# Editing a minibinder against an MmcQ/YjbR family protein

The target is an MmcQ/YjbR family DNA-binding protein from Demequina.

Target sequence: MDAQLPAVDAWIADALAALPGAVTVPYPDWGSQTFQVGGKHFGRLGTAPGGERIVTLKGDPDVNSSLVQRYAAVTPGYYANKRLWISIAIDEASVPRELVLEALESAYAIVRASLPKRVQAELE

Starting binder: MSPELRKLIKEAIRELAKESGFDEEQLAEFYEFWISDIESEEEVREFVEEMKAFVREKARERRRRRR

Here is the predicted structure of the unmutated complex.
């Protein structure tokens, strides 16, 4: 067992299983569980510079900015483009799971929409 | 994204692979899809610095485990 690779929480894994074509692809060397659809990343579970567990997700820049302003546990994406990605500290008591799940579904929808139409049709 | 910006990213990945010992192809795969929508030179350069910080920290963590 690779102790560096974080386990995907059951509530996140259940949500991912409901997204057509979504898969988790591990990168153990970088302690990351990446969430992908059609070969493109829409999120990842990893750690922030301070060691806390974060889910980093692609989002609309305006929505991302609003979430960062509204929630202390949401920051511009760590180790990612700060406009297109946010990081959510999922172990913080102030973070509703609903926030994380809605952002995950939105990230999936954004990236799925960027795929060629033939690829999108195959995901149904 | 311009050819110049794509070359900047590719060179950074190659240099980080040499510096860190991580596989260049896996690094490129890990990052390629994350940057595809970035079109500003400023954002590309910022992202490259973020990428360097991450890879260097992961390389340091690997070395610390062997001490």
């Amino acid at each position: 067992m690779d102790a560096q690779l974080p386990a995907v929480d059951a509530w996140i894994a259940d949500a991912l299983a409901a997204l057509p074509g979504a898969v988790t692809v591990p990168y153990p060397d970088w302690g990351s569980q990446t969430f992908q659809v059609g070969g493109k990343h829409f999120g990842r579970l990893g750690t922030a510079p301070g060691g806390e567990r974060i889910v980093t997700l692609k989002g609309d820049p305006d929505v991302n900015s609003s979430l960062v302003q509204r929630y202390a546990a949401v920051t511009p994406g760590y180790y990612a483009n700060k406009r297109l990605w946010i990081s959510i500290a999922i172990d913080e008591a102030s973070v509703p799971r609903e926030l994380v799940l809605e952002a995950l579904e939105s990230a999936y929808a954004i990236v799925r929409a960027s795929l060629p139409k033939r690829v999108q049709a195959e995901l149904e | 994204m311009s050819p110049e910006l794509r070359k900047l990213i590719k060179e950074a990945i190659r240099e980080l692979a040499k510096e860190s010992g991580f596989d260049e192809e896996q690094l490129a795969e890990f990052y390629e899809f994350w940057i595809s929508d970035i079109e500003s030179e400023e954002e590309v350069r910022e992202f490259v610095e973020e990428m360097k910080a991450f890879v260097r920290e992961k390389a340091r963590e690997r070395r610390r485990r062997r001490r």

Every structure and binding outcome here is a computer prediction, not a measurement.

## The binder's second helix and its neighbors

Q: The first candidate edits the binder from W to M at position 34, E to D at 43, F to L at 54 and K to A at 58. The originals contact target W30, Y79, A80 and R83. Is this likely to hurt the interaction?

A: Yes, predicted binding is weaker than for the starting design. No reliable pose emerges, so the cause is unclear.

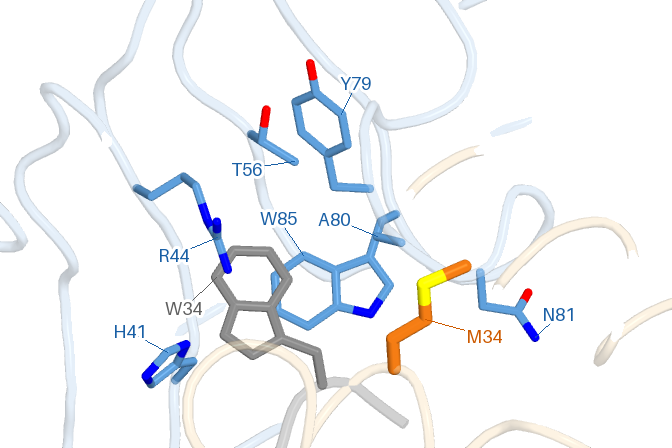
W to M at position 34 near target H41, A80 and W85, with the old side chain gray, the new one orange and target residues blue. In every panel, a dashed line is a polar contact in that particular model; the discussion ignores those that don't recur across predictions.

Q: Binder L27, F33, W34 and R65 touch target W30, H41, A80 and Q4, respectively. Does the starting design lose affinity with L to V at position 27, F to Y at 33, W to T at 34 and R to D at 65?

A: Yes, predicted affinity falls. The binder's placement is uncertain, and no single edit can be blamed.

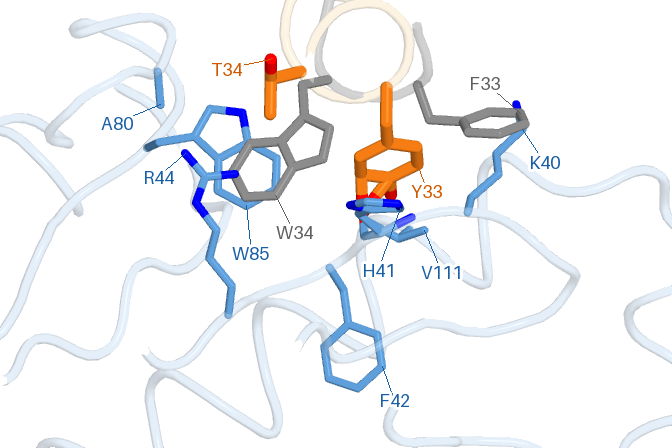
F to Y at position 33 and W to T at 34, near target H41 and A80.

Q: Binder S36 has no lasting target contact. Could S to E at position 36 give a tighter hold?

A: Yes, the modelled hold is tighter, and this becomes the best design so far. E36 forms a salt bridge with target K40, probably supplying reach and charge that serine lacks. Binder W34 also gains packing against target G43 and T56.

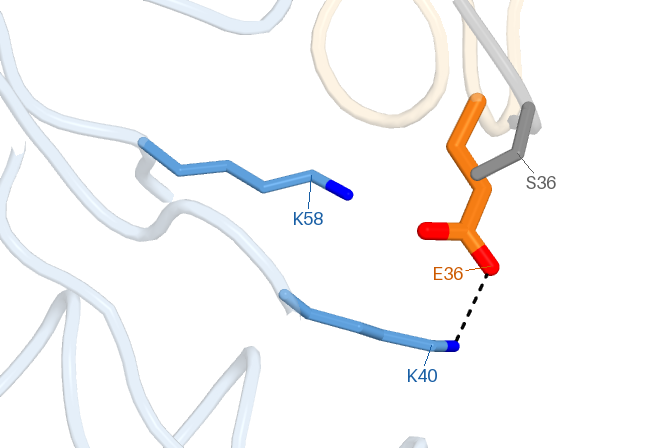
S to E at position 36, with target K40 and K58.

Q: With E36 in place, binder F33 rests against target G39, K40 and H41. Does binding drop with F to L at position 33?

A: Yes, it is predicted to drop. Leucine keeps G39 and H41 but misses K40, suggesting that the broader ring covers this patch better.

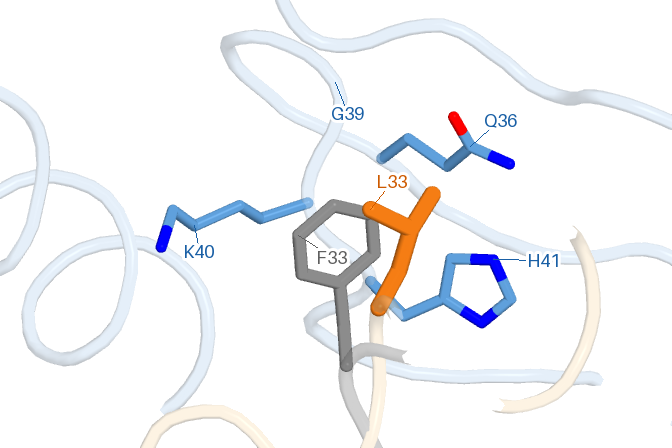
F to L at position 33, with target G39, K40 and H41.

Q: Binder W34 hydrogen-bonds to target H41 and nestles among G43, R44, T56, A80 and W85. Binder E43, F47 and F54 together contact target W30, Y79, A80 and R83. Would W to D at position 34, E to Q at 43, F to I at 47 and F to L at 54 hurt?

A: Yes, predicted binding is far weaker, with no dependable pose. Removing three aromatic side chains and putting a charge in a packed site could both contribute.

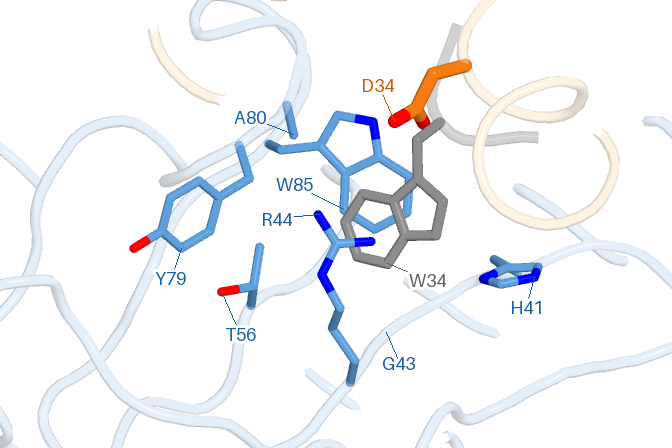
W to D at position 34, with target H41, R44 and W85.

Q: Binder F22 and L27 lean on target W30, Q26 grazes it, and W34 sits beside target H41. Is affinity lost with F to S at position 22, Q to Y at 26, L to V at 27 and W to I at 34?

A: Yes, computed affinity declines. Y26 meets target Y27 and W30, but S22 and V27 largely let go, and I34 keeps only target A80. The lost packing may outweigh the gains.

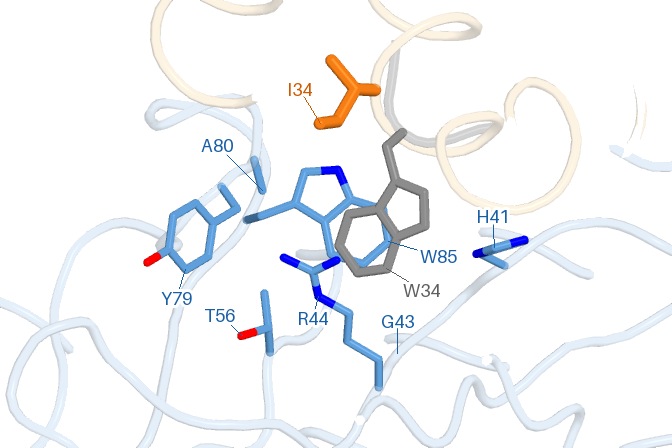
W to I at position 34, with target H41, A80 and W85.

Q: Binder D37 makes a salt bridge with target K58 and a backbone hydrogen bond to R83. Could D to E at position 37 tighten the hold?

A: No, the predicted hold loosens. E37 loses both links and lies against target L84. The charge is unchanged, so the extra length probably misplaces it.

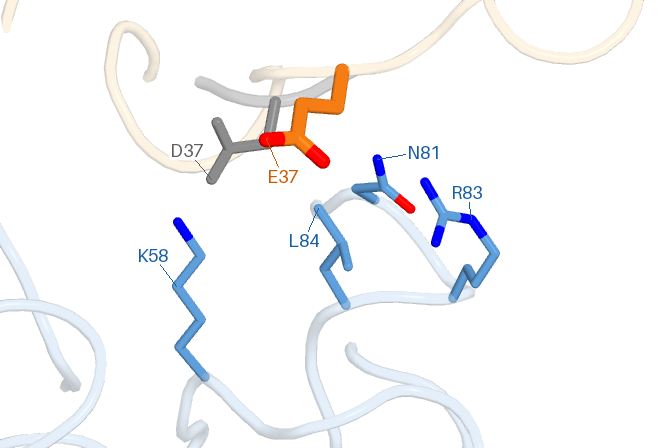
D to E at position 37, with target K58, R83 and L84.

## Around target W30 and Y79

Q: Binder F54, on the third helix, contacts target W30 and Y79. Does binding drop with F to L at position 54 alone?

A: Yes, modelled binding drops. Leucine touches both rings, but binder W34 loses its hydrogen bond to target H41. Phenylalanine may seat the wider interface better.

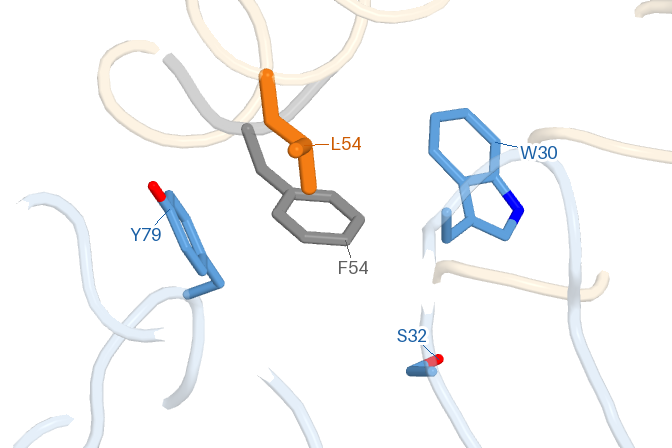
F to L at position 54, with target W30 and Y79.

Q: Binder F33 and W34 meet target H41, E46 skims K82, and F54 touches W30 and Y79. Are F to G at position 33, W to M at 34, E to D at 46 and F to L at 54 likely to hurt?

A: Yes, the predicted interaction weakens. G33 hardly reaches H41, and M34 keeps some packing but no hydrogen bond. Reduced aromatic surface is a plausible cause.

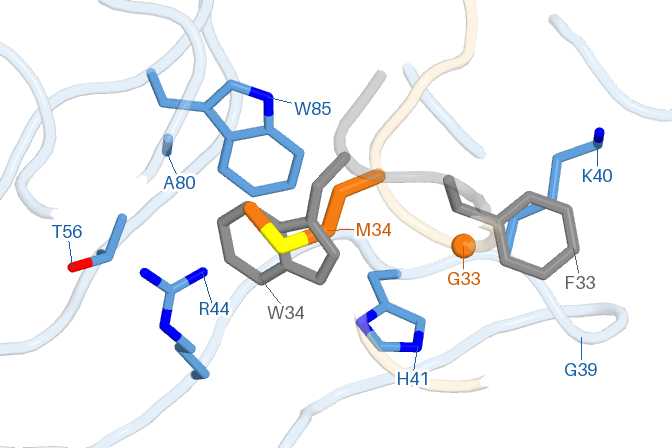
W to M at position 34 and F to G at 33, near target H41 and W85.

Q: Binder E43 forms a salt bridge with target R83, binder K58 lies against target W30, and binder M51 and V55 make no stable target contact. Do E to D at position 43, M to V at 51, V to M at 55 and K to A at 58 cost affinity?

A: No, predicted affinity rises greatly, and all four edits join E36 in the best design so far. None of the four new residues holds a target contact, but the binder shifts. Its F30 now meets target H41, and its Y31 packs against and hydrogen-bonds to target W30, while W34 gives up its bond to H41. The benefit may come from this reseating, though no edit is isolated.

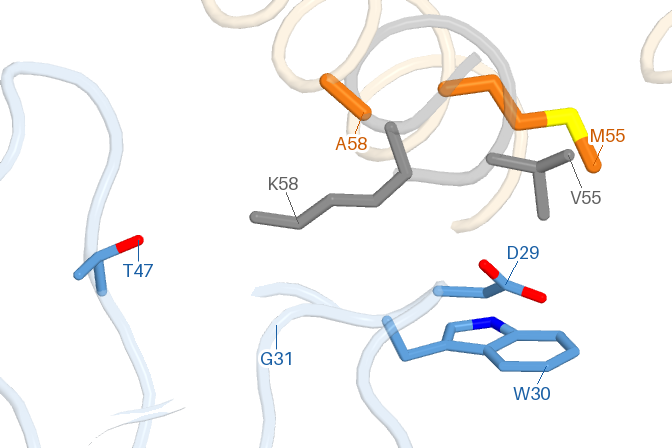
K to A at position 58 and V to M at 55, near target D29 and W30.

Q: Binder W34 now contacts target Y79, A80 and N81, A53 grazes Y79, F54 meets W30 and Y79, and E57 touches P49. Could W to M at position 34, A to E at 53, F to L at 54 and E to R at 57 tighten the hold?

A: No, a far looser hold is predicted. There is no trustworthy pose to explain it.

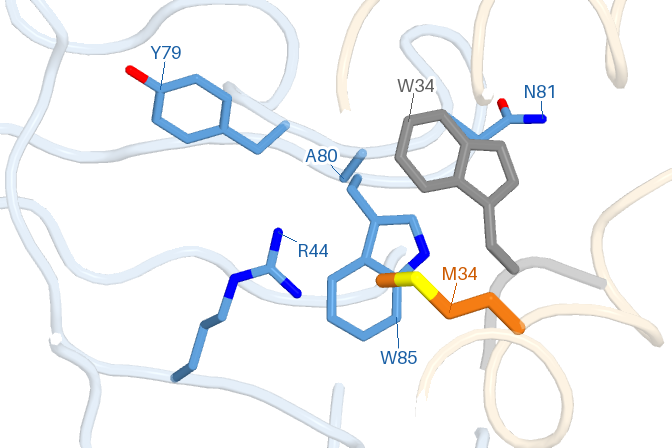
W to M at position 34, with target Y79, A80 and N81.

Q: Binder Q26 only brushes target W30. Does binding drop with Q to I at position 26?

A: Yes, computed binding drops sharply. I26 packs against W30, but binder F22 loses target D29 and binder F30 loses target H41. The new contact may come at its neighbors' expense.

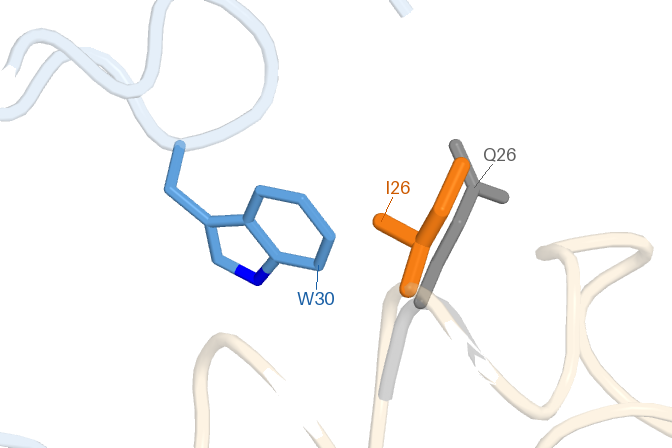
Q to I at position 26, with target W30.

## Across the target's strands and loops

Q: Binder F33 sits against target H41 and W85. Is F to E at position 33 likely to hurt?

A: Yes, the predicted interaction is much weaker. E33 touches target K40 and H41 and hydrogen-bonds to the H41 backbone, but leaves W85. Polar contacts seem a poor substitute for the ring.

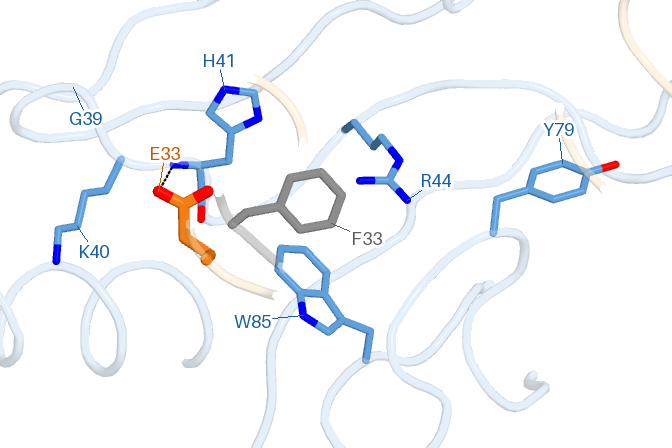
F to E at position 33, with target K40, H41 and W85.

Q: Binder F22, Y31 and F54 gather around target W30, while E46 hydrogen-bonds to the backbone of target K82. Is affinity lost with F to R at position 22, Y to R at 31, E to D at 46 and F to D at 54?

A: Yes, modelled affinity falls. The binder moves and D54 forms a salt bridge with K82, but the three rings' packing on W30 is gone, which probably matters more.

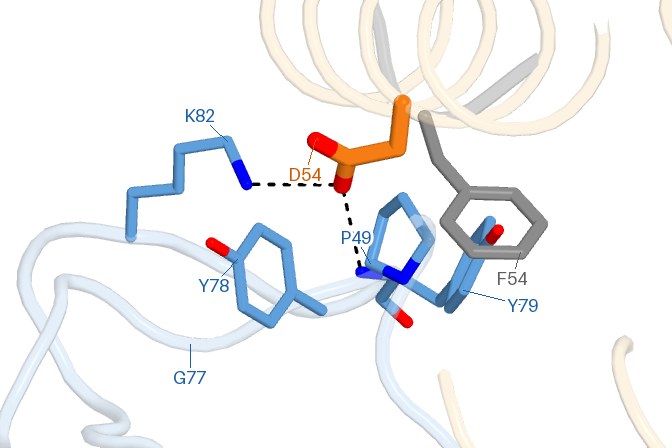
F to D at position 54 near target Y79 and K82, with the old binder overlaid on the new pose.

Q: Binder E24 makes no consistent target contact. Could E to L at position 24 strengthen the hold?

A: No, the expected hold is far looser. L24 also stays clear, yet binder F30 loses target Y27 and H41, and Y31 loses its hydrogen bond to target W30. The effect appears indirect.

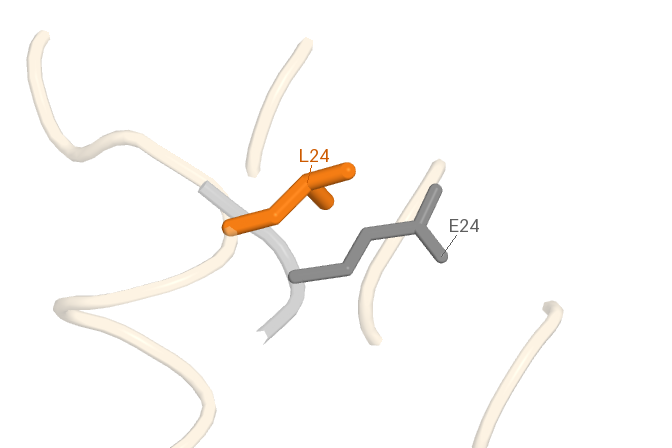
E to L at position 24, with no target residue close enough to draw.

Q: Binder L27 touches target W30, F33 meets H41 and W85, and E46 and E50 bond to the target loop carrying Y79 and K82. Does binding drop with L to G at position 27, F to N at 33, E to Y at 46 and E to W at 50?

A: Yes, predicted binding drops steeply, and the pose is unresolved. Both hydrophobic packing and the salt bridge from E50 to K82 may be missed.

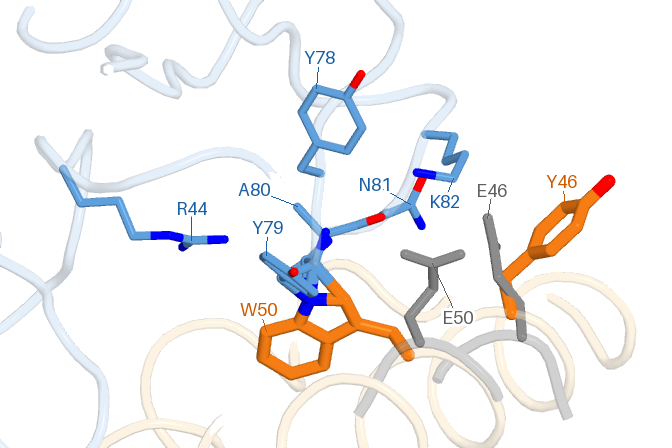
E to W at position 50 and E to Y at 46, near target Y79 and K82.

Q: Binder E29 hydrogen-bonds to target Y27. Would E to A at position 29 hurt?

A: Yes, the computed interaction is far weaker. Alanine's side chain cannot hydrogen-bond, and the lost contact is the likely reason.

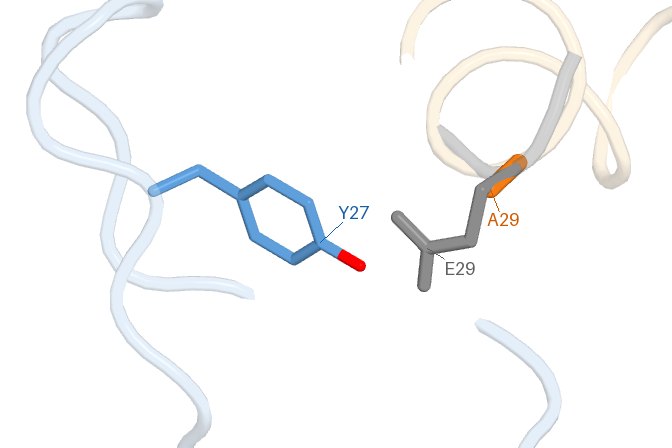
E to A at position 29, with target Y27.

Q: Binder F33 contacts target H41 and W85, F54 meets W30 and Y79, E57 touches P49, and R67 has no steady partner. Do F to G at position 33, F to L at 54, E to R at 57 and R to Q at 67 cost affinity?

A: Yes, a large loss is predicted. L54 keeps its partners and R57 reaches target T47, but G33 leaves H41 and W85, and binder Y31 releases target W30. Thinner aromatic packing may be responsible.

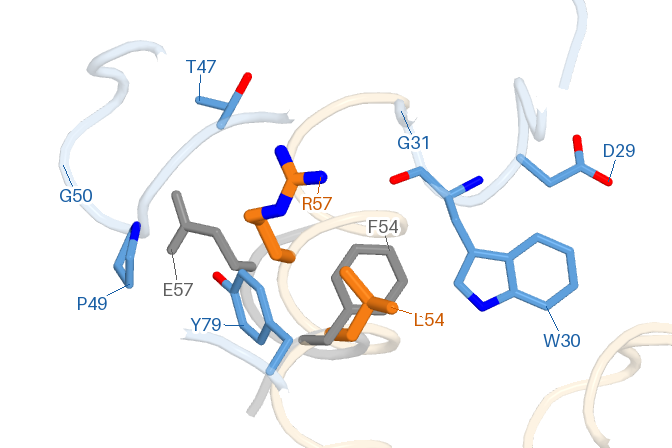
E to R at position 57 and F to L at 54, near target W30, T47, P49 and Y79.

Q: Binder I13 has no steady target contact, F33 and W34 cover target H41, W85 and Y79 through N81, and A53 skims Y79. Could I to V at position 13, F to G at 33, W to M at 34 and A to E at 53 tighten the hold?

A: No, the modelled hold is much looser. Losing two adjacent aromatics is a possible cause, but no reliable pose confirms it.

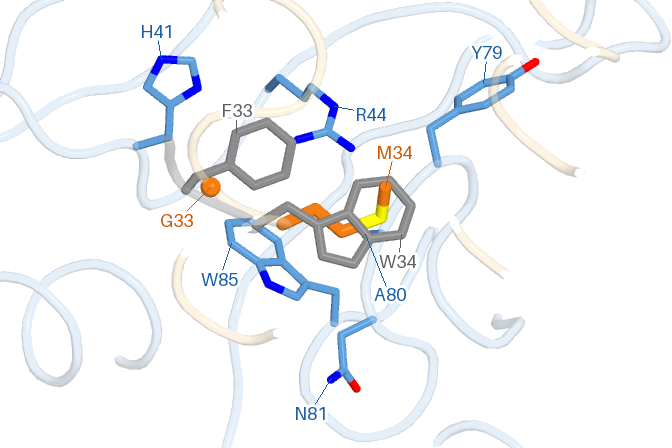
W to M at position 34 and F to G at 33, near target H41, Y79 and W85.

## The whole interface

The best design overall is predicted to bind far better than the start, with a confidently modelled interface. It carries S to E at position 36, E to D at 43, M to V at 51, V to M at 55 and K to A at 58.

Final binder: MSPELRKLIKEAIRELAKESGFDEEQLAEFYEFWIEDIESEEDVREFVEEVKAFMREAARERRRRRR

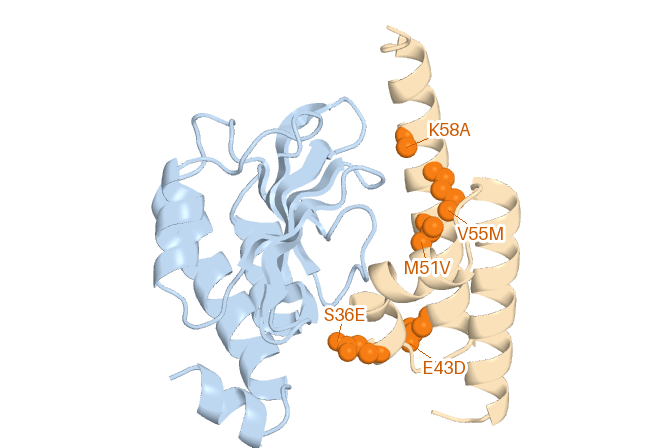
The final complex, with the target pale blue, the binder pale orange and side chains that differ from the start as orange spheres.

The predictions favor a hydrophobic, largely aromatic face. Binder F22, L27, F30, Y31 and F54 surround target W30, F33 covers target H41 and W85, and W34 lies along target Y79 through N81. Even leucine falls short of phenylalanine at positions 33 and 54. Every candidate replacing W34 fares worse, though that edit is never made alone.

Around this face, they favor well-placed acidic side chains: binder E29 for target Y27, E36 for target K40, and the shorter D37 for target K58. Binder E46 and E50 also engage target K82, but neither is tested alone. The edits at 43, 51, 55 and 58 are supported only as a set.

The predictions argue against stripping out the aromatic rings, lengthening D37, trimming E29 to alanine, or placing leucine at position 24 or isoleucine at 26.